Researcher: The target is a bacterial DUF2058 domain-containing protein, with this sequence: MGLSLQDQLLKAGVADKKQANKANKEKRAQRKENKGKNNTPEINKTRQEQLAQAKRSAELNRQFNREKEKQEKLAQVKQLIEENHLDLRKYENPYYFKVGNKIKKLYVNDEITKKLGQGELAIVTLNSVYEIVPANVARKIADRDPDALVVLHKPEEES

The starting nanobody, numbered sequentially along the chain rather than by an antibody scheme, is: QVQLQESGGGLVQAGGSLRLSCAASERIPDNYLVGWFRQAPGREREFLAQILWGFGRTYYAESVKDRTTISRDNAKNTVYLEMNNLNADDTGIYFCAAVEDSSSRPPAPFDYWGQGTQVTVSS

Predicted structure:
């Protein structure tokens, strides 16, 4: 019995002997490596994967908590605006201000215009809504969401 | 695209009150205005009131401000019009409208309109 039946079948429908030996070697090496590592290197690899997963989970939990705190601060900003905004319904004089590259306006009177210029009143925003609030309230709003502060002028110093 | 549906119209006795609802098909963004108009037969459409959705800032036509209230319910995505002390001149089709606030002088140039609801005031 020279060549085995297995060798003849491989020749008929499979790659040459070199390619077959290469596939078997890789398959055995892969299985041996996996079994041999259960007591030493593989256990260490699994522990490293578990630590990496724990770090990812901890980071996701921190991101969730930061987002929750952000939403709580935005809710506080909304409440501060709702409780402190000026009622502008009666006024007819436009007040123009920049938001990025755009010009926005609110309707005010001369007293409000003066107080805006003196830094006693400010313009704040949430969700593209613009309101006028006292400057002290605007600072509380900015502490929670710096992007909400649109206009707060400094009082002019003596020239 | 916001779609608006008015309800609550019908026959009302003179001296009575109406309460109309305007339900939006989608959540109304905070920077949107919702307004109420009416049209009597043979007359031009008349502005009544508007509300800024996010913070509830309102504006009323002078002719009706003493007896009219516009309000909103965030949870129901709905705007209301209440009007008291009705008379025959209040008969007409009442329309809800919406627009993104462009910082226009009130009343805003509304773009999105409901189909209207009939209110008839009887003596």
């Amino acid at each position: 019995m020279g060549l085995s039946l297995q060798d003849q079948l491989l020749k008929a429908g499979v790659a040459d002997k070199k390619q077959a030996n290469k596939a078997n070697k890789e398959k055995r090496a892969q299985r041996k490596e996996n079994k041999g590592k259960n007591n030493t290197p593989e256990i260490n690899k699994t522990r490293q994967e578990q630590l990496a997963q724990a770090k990812r989970s901890a980071e996701l939990n921190r991101q969730f908590n930061r987002e929750k705190e952000k939403q709580e601060k935005l809710a506080q900003v909304k409440q501060l605006i709702e409780e402190n905004h000026l009622d502008l319904r009666k006024y007819e004089n436009p007040y123009y201000f920049k938001v990025g590259n755009k010009i926005k306006k609110l309707y005010v009177n001369d007293e409000i215009t003066k107080k805006l210029g003196q830094g006693e009143l400010a313009i704040v925003t949430l969700n593209s809504v613009y309101e006028i609030v006292p400057a002290n309230v605007a600072r509380k709003i900015a502490d929670r969401d710096p992007d909400a502060l649109v206009v707060l002028h400094k009082p002019e110093e003596e020239s | 695209q916001v779609q608006l549906q008015e309800s609550g119209g019908g026959l009302v006795q003179a001296g009575g009150s109406l309460r109309l609802s305007c339900a939006a098909s989608e959540r109304i963004p905070d920077n949107y205005l919702v307004g109420w108009f009416r049209q009597a037969p043979g007359r031009e459409r008349e502005f009544l009131a508007q509300i800024l959705w996010g913070f509830g800032r309102t504006y009323y036509a002078e002719s009706v401000k003493d007896r009219t209230t516009i309000s909103r319910d965030n949870a129901k995505n709905t705007v209301y019009l209440e009007m008291n002390n009705l008379n025959a001149d209040d008969t007409g089709i009442y329309f809800c409208a919406a627009v993104e606030d462009s910082s226009s002088r009130p009343p805003a140039p509304f773009d999105y309109w409901g189909q209207g609801t009939q209110v008839t005031v009887s003596s």

Modeller: Every structure here is computed, and every statement about binding comes from a prediction of the interface rather than a measurement.

Researcher: The first design combines G54R and F55P in the binder's CDR2. How does it fare?

Modeller: It underperforms the starting nanobody in silico by a wide margin. Originally, Gly54 only grazes the target's Lys78, while Phe55 lies against a patch formed by Lys78, Ile81, Glu82, Leu126 and Val129. The variant has no reliable pose. Proline removes the aromatic ring and constrains the backbone, and arginine brings positive charge near a lysine, so either could be responsible. The starting sequence remains the template, the design that new substitutions are made on and compared with.

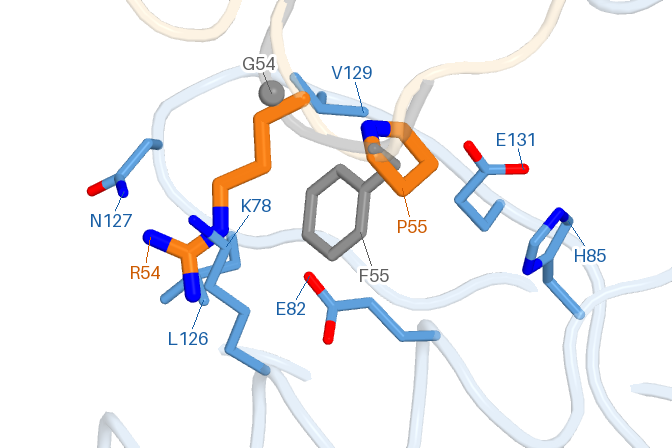
G54R and F55P laid onto the earlier pose, with old side chains in gray, new ones in orange and target residues, including Lys78, Glu82 and Leu126, in blue. Only one of the repeated predictions is pictured each time, with dashes for its possible hydrogen bonds; the description keeps to bonds found in a majority of the models.

Researcher: What about S102N with F110Y, both in CDR3?

Modeller: The pair is predicted to boost binding. Ser102 has no stable contact with the target, and Asn102 just brushes the target's Lys105. Position 110 makes no lasting contact with either ring, and the binder's Arg105 stops resting against the target's Glu92. These contacts don't explain the gain, and neither substitution can be credited alone. Both enter the template.

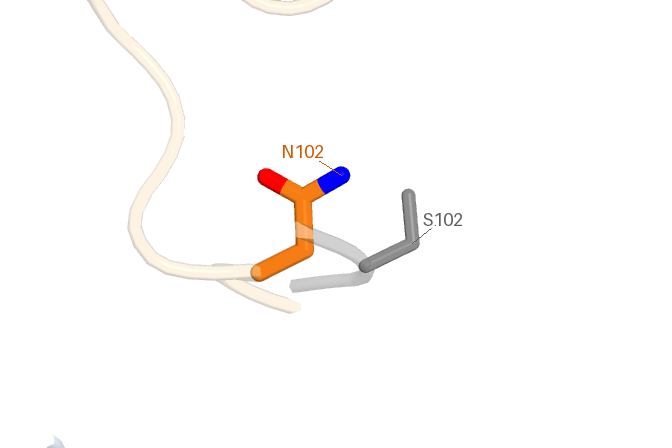
S102N, with no target residue near enough to be drawn.

Researcher: Further along CDR3, what does P106D do?

Modeller: It is predicted to be neutral. Pro106 sits against Arg89 in a target loop. Aspartate keeps that contact and adds a backbone-to-backbone hydrogen bond with Arg89 and a salt bridge to the target's Lys90. An acid suits these basic neighbors, but the cost of shedding water and losing proline's rigidity may cancel the benefit. The template keeps proline.

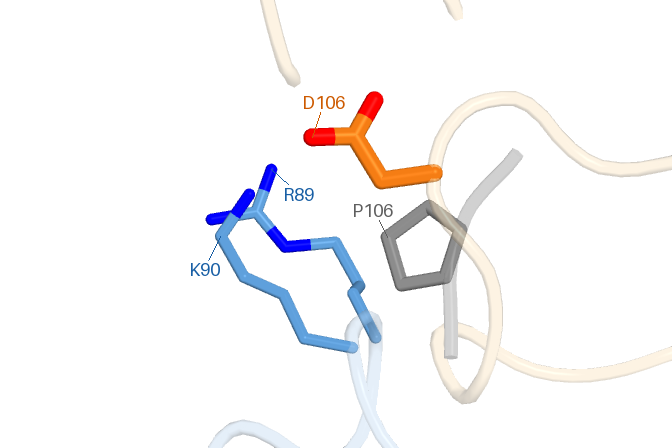
P106D beside the target's Arg89 and Lys90, with the old binder laid onto the new pose.

Researcher: And R57L in CDR2?

Modeller: Predicted affinity falls sharply. In the template, Arg57 forms salt bridges with the target's Glu82 and Glu131, and both hydrogen-bonds to and leans on His85. With leucine, the model cannot place the binder with confidence. A hydrophobic side chain offers those acids neither charge nor hydrogen bonds, which probably accounts for the loss. Arg57 stays.

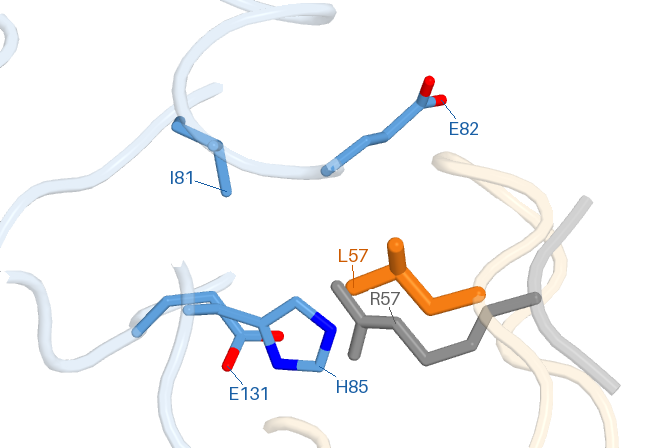
R57L among the target's Ile81, Glu82, His85 and Glu131.

Researcher: Suppose the same position takes R57S, together with S103M in CDR3.

Modeller: That combination is computed to be unfavorable. Serine is polar, but it is too short and lacks the charge to replace arginine between the glutamates. The binder's Ser103 only skims the target's Lys105 and Tyr107, and what methionine does there is unclear because the pose is uncertain. Losing arginine is a plausible cause, given the leucine result, though S103M may also matter. Neither is kept.

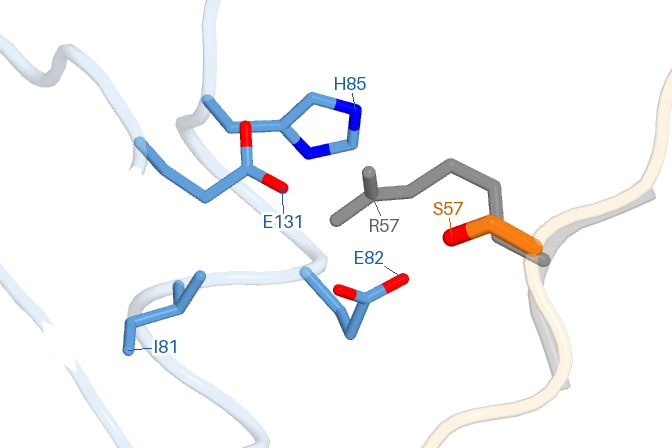
R57S laid onto the earlier pose, near the target's Ile81, Glu82, His85 and Glu131.

Researcher: What happens with F55A alone?

Modeller: It is predicted to be strongly deleterious. The binder's Phe55 spans Lys78, Ile81 and Glu82 on a target helix and reaches across to Leu126 and Val129 on the strands. Alanine leaves only a methyl group, and no dependable pose emerges. I infer that the ring anchors the binder by covering the hydrophobic residues and the aliphatic stems of the charged ones. The template is unchanged.

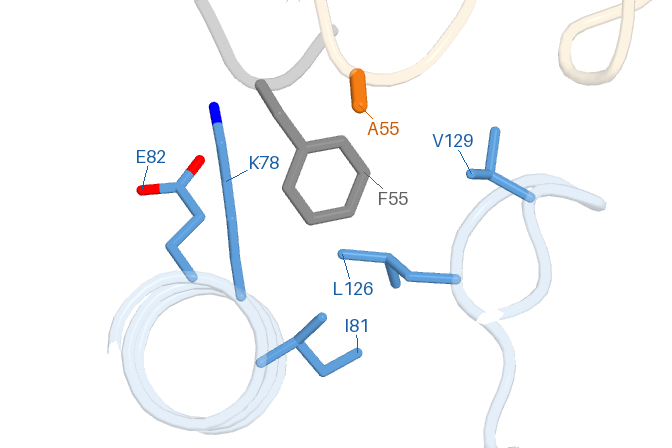
F55A facing the target's Lys78, Ile81, Glu82, Leu126 and Val129.

Researcher: Back in CDR3, how does P106W compare?

Modeller: This design outperforms the template in silico. Tryptophan lies against the target's Arg89, as proline does, and the binder's Ser103 now settles against the target's Lys105. A broad indole ring is a good partner for arginine, through stacking or cation–π attraction, and it may help seat the rest of the loop. Trp106 is carried forward.

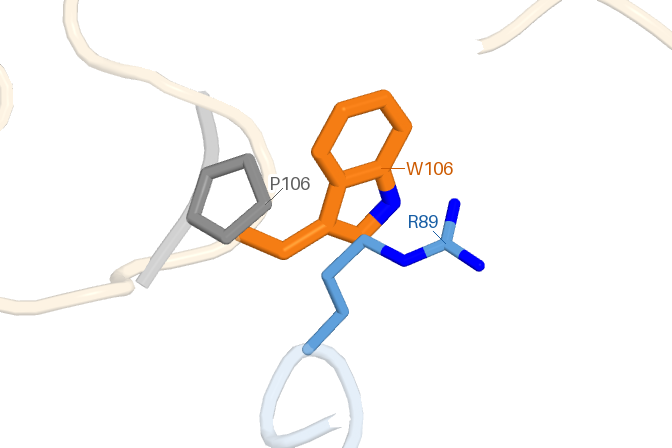
P106W next to the target's Arg89.

Researcher: What does F55Y give?

Modeller: It is predicted to diminish binding. Tyrosine touches the same target residues as phenylalanine and adds a hydrogen bond to the backbone of Leu126. The contacts alone therefore don't explain the drop. Perhaps burying the hydroxyl costs more than the bond returns, or the longer side chain fits less comfortably. Phe55 is retained.

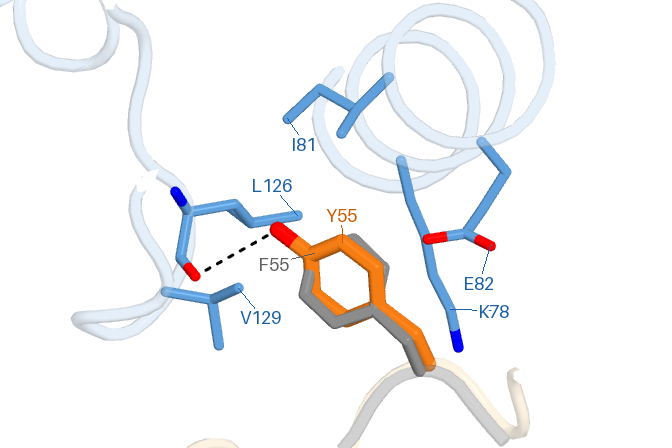
F55Y with the target's Lys78, Ile81, Glu82, Leu126 and Val129.

Researcher: Moving to CDR1, what is the effect of D30E?

Modeller: Predicted affinity is essentially unchanged. The binder's Asp30 rests against Asn127 in a target loop and hydrogen-bonds to it, and glutamate does the same. In this template the contact seems to tolerate an extra methylene without profiting from it, so aspartate stays.

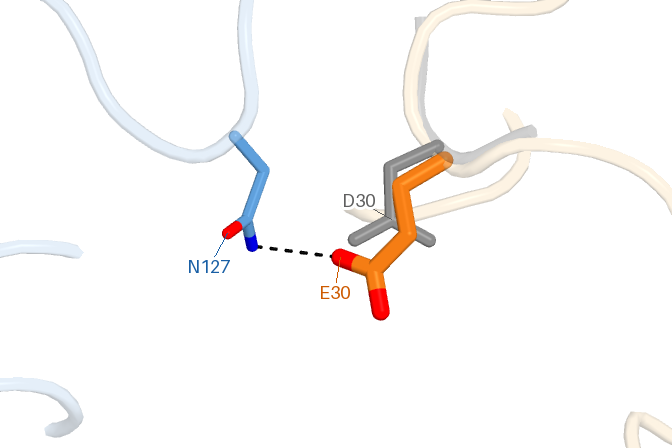
D30E beside the target's Asn127.

Researcher: Next is F55V. What comes of it?

Modeller: The design underperforms badly in silico. Phenylalanine's contacts across the helix and strands give way to an unresolved binding position. Valine is hydrophobic, but it is short and branches close to the backbone, so it probably cannot cover the patch. It is not adopted.

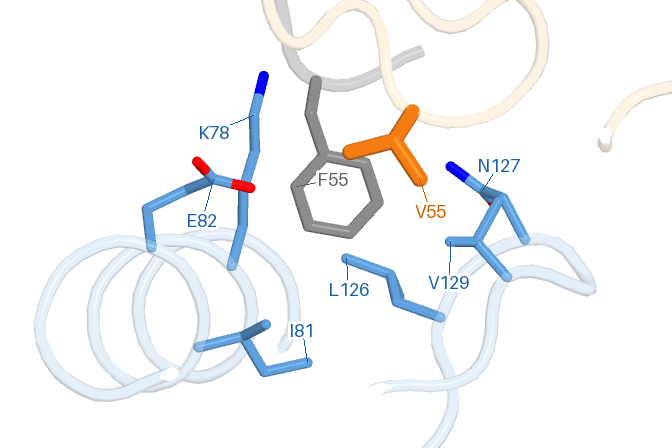
F55V near the target's Lys78, Ile81, Glu82, Leu126, Asn127 and Val129.

Researcher: And L33V, in CDR1?

Modeller: That is computed to be unfavorable. Neither leucine nor valine at this binder position touches the target consistently, yet Ser103 in CDR3 loses its contact with the target's Lys105. Leu33 may support CDR3 from within the nanobody, although that is only an inference. The template keeps leucine.

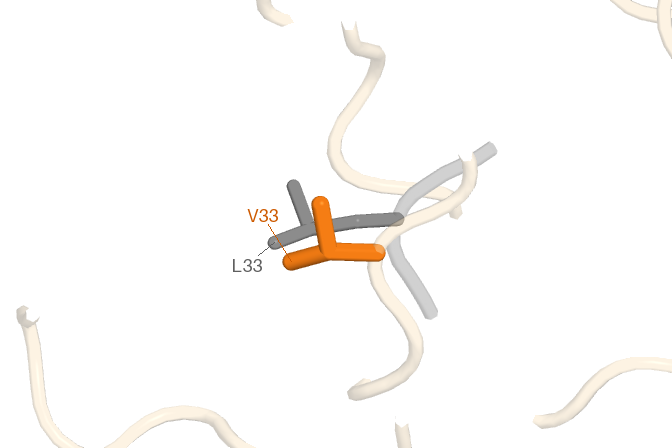
L33V, with no target residue close enough to appear.

Researcher: How about G54F in CDR2?

Modeller: It is predicted to be beneficial. In the current template, Gly54 hydrogen-bonds to the target's Lys78 through its backbone. Phenylalanine preserves that bond and lays its ring against Lys78, Leu126 and Asn127. It seems to cover surface that glycine leaves open, extending the nonpolar contact made by the neighboring Phe55. Phe54 joins the template.

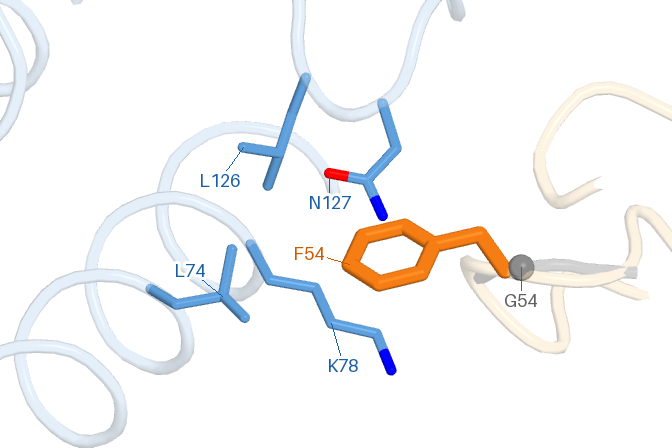
G54F among the target's Leu74, Lys78, Leu126 and Asn127.

Researcher: With Phe54 in place, what does F55V do?

Modeller: Predicted affinity again falls steeply. This time there is a pose to inspect: valine still touches the target's Lys78 and Glu82, but no longer reaches Ile81, Leu126 or Val129. The binder's Ser103 also comes away from the target's Lys105. The contacts lost at position 55 are the hydrophobic ones, and the ring next door apparently cannot compensate. Phe55 stays.

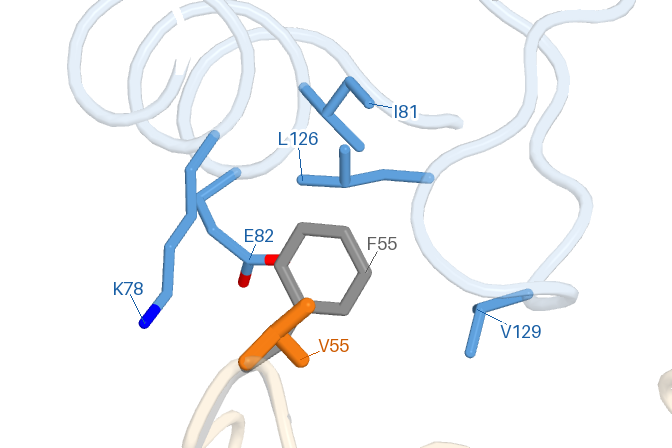
F55V opposite the target's Lys78, Ile81, Glu82, Leu126 and Val129.

Researcher: And F55W on the same template?

Modeller: Tryptophan is computed to be highly unfavorable. It meets the same target residues as phenylalanine, and the binder's framework Arg72 is no longer close to the like-charged Lys78 of the target. Neither observation explains the loss. Taken with the other variants, it suggests a site closely matched to a phenyl ring, where extra bulk disturbs the fit. The template is unchanged.

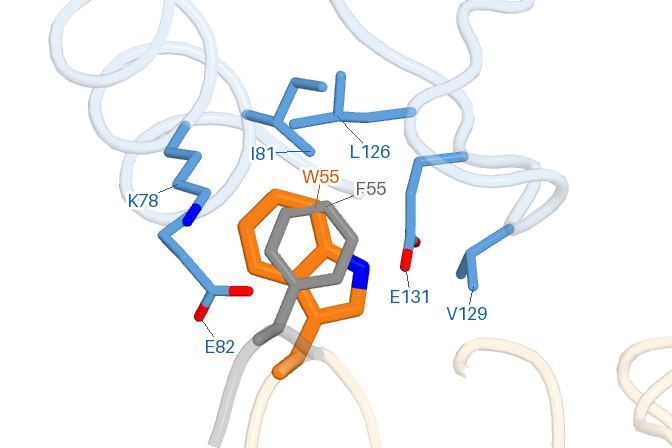
F55W with the target's Lys78, Ile81, Glu82, Leu126, Val129 and Glu131.

Researcher: What about L52F, also in CDR2?

Modeller: It is predicted to diminish binding greatly. Both leucine and phenylalanine touch the target's Val129, but in the variant the binder's Phe55 loses contact with the target's Leu126. The bulkier residue may push that anchor out of position. Leu52 remains.

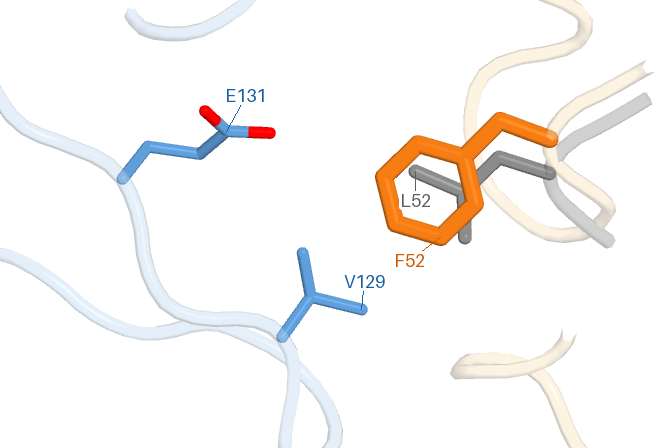
L52F near the target's Val129 and Glu131.

Researcher: How does N31K in CDR1 fare alongside F55L?

Modeller: Together they underperform the template severely in silico. The binder's Asn31 normally rests on the target's Ser128 while Phe55 covers its patch, but the variant yields no trustworthy pose. Leucine lacks a flat ring, and a loss would fit the other results at position 55. Lysine also adds length and charge, however, so the effects can't be separated. Neither is carried forward.

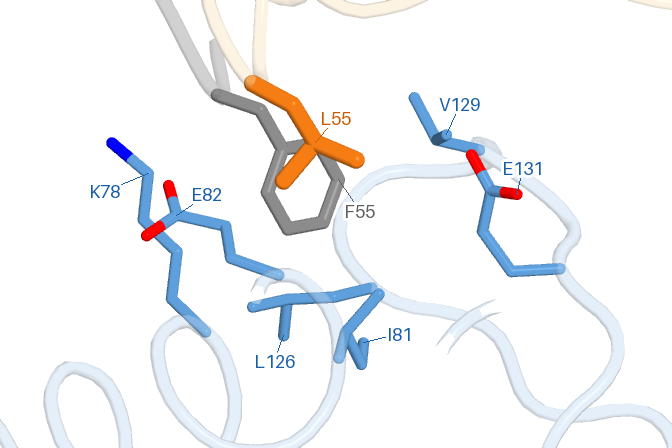
F55L facing the target's Lys78, Ile81, Glu82, Leu126, Val129 and Glu131.

Researcher: What if F54A is combined with W106F?

Modeller: The pair is predicted to be deleterious. Ala54 only grazes the target's Lys78, Asn127 and Val129, without the close contact or backbone hydrogen bond of Phe54. Phe106 still lies against the target's Arg89. Elsewhere, the binder's Asp30 loses its hydrogen bond to Asn127, and Ser103 leaves the target's Lys105. Shrinking either side chain could contribute, so the result fits the earlier gains without apportioning them. Phe54 and Trp106 stay.

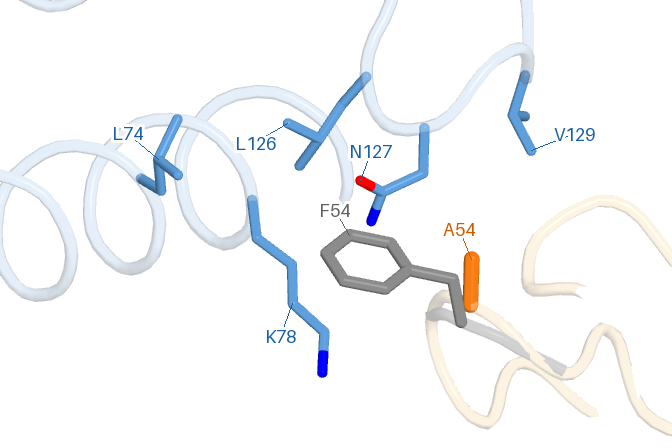
F54A among the target's Leu74, Lys78, Leu126, Asn127 and Val129.

Researcher: And D30E together with N102Y?

Modeller: Predicted affinity falls. Glu30 still touches the target's Asn127, but this time without the hydrogen bond, while Tyr102, like asparagine, makes only glancing contact with the target's Lys105. D30E alone is predicted to be neutral on an earlier template, so the cause could be the tyrosine or a poorer fit for glutamate now that Phe54 also meets Asn127. Neither is kept.

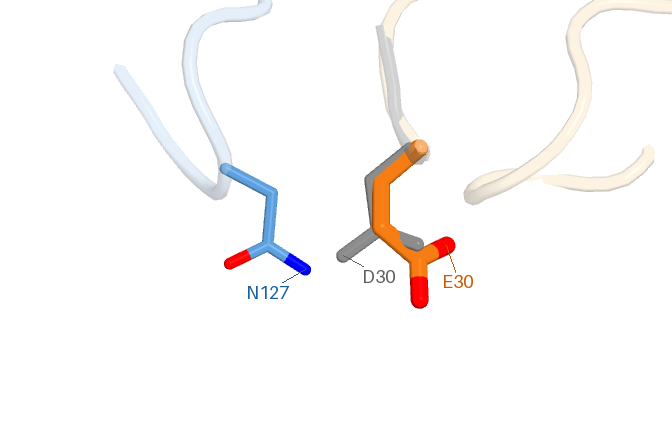
D30E next to the target's Asn127.

Researcher: Which design is best overall?

Modeller: The one carrying G54F, S102N, P106W and F110Y. It far outperforms the starting nanobody in silico, and its interface is predicted with confidence. Its sequence is: QVQLQESGGGLVQAGGSLRLSCAASERIPDNYLVGWFRQAPGREREFLAQILWFFGRTYYAESVKDRTTISRDNAKNTVYLEMNNLNADDTGIYFCAAVEDNSSRWPAPYDYWGQGTQVTVSS

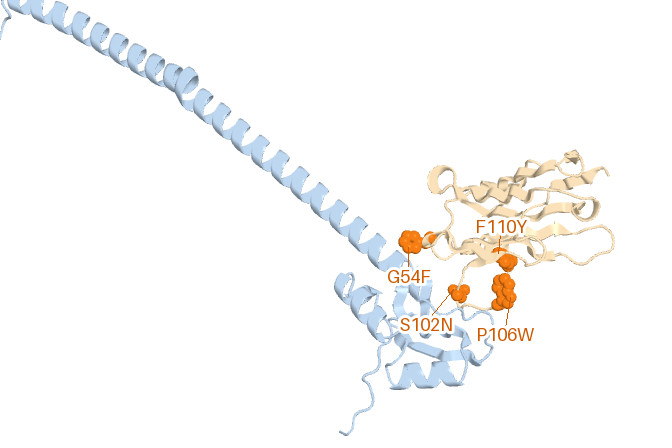
The whole final complex, with the target in pale blue, the binder in pale orange and the side chains that differ from the start as orange spheres.

Researcher: So what does this target want from a binder?

Modeller: The predictions favor an interface centered on CDR2. Phenylalanine at 55 covers the target's Lys78, Ile81, Glu82, Leu126 and Val129, and another at 54 extends the contact to Asn127. Position 52 favors leucine over a ring against Val129, and 57 favors arginine, whose long, positive side chain reaches Glu82 and Glu131.

In CDR3, they favor tryptophan at 106 against the target's Arg89, while the binder's Ser103, Ser104 and Arg105 meet the strand around the target's Tyr107. Asn102 and Tyr110 are favored as a pair, for reasons that remain unclear. In CDR1, Asp30 and Asn31 supply small polar partners for the target's Asn127 and Ser128.

The predictions argue against shrinking, enlarging or hydroxylating Phe55, crowding it from position 52, removing the charge at 57, or shortening Leu33. They also give no automatic reward for extra polar bonds: Asp106 and Tyr55 both add them, and neither is predicted to improve binding.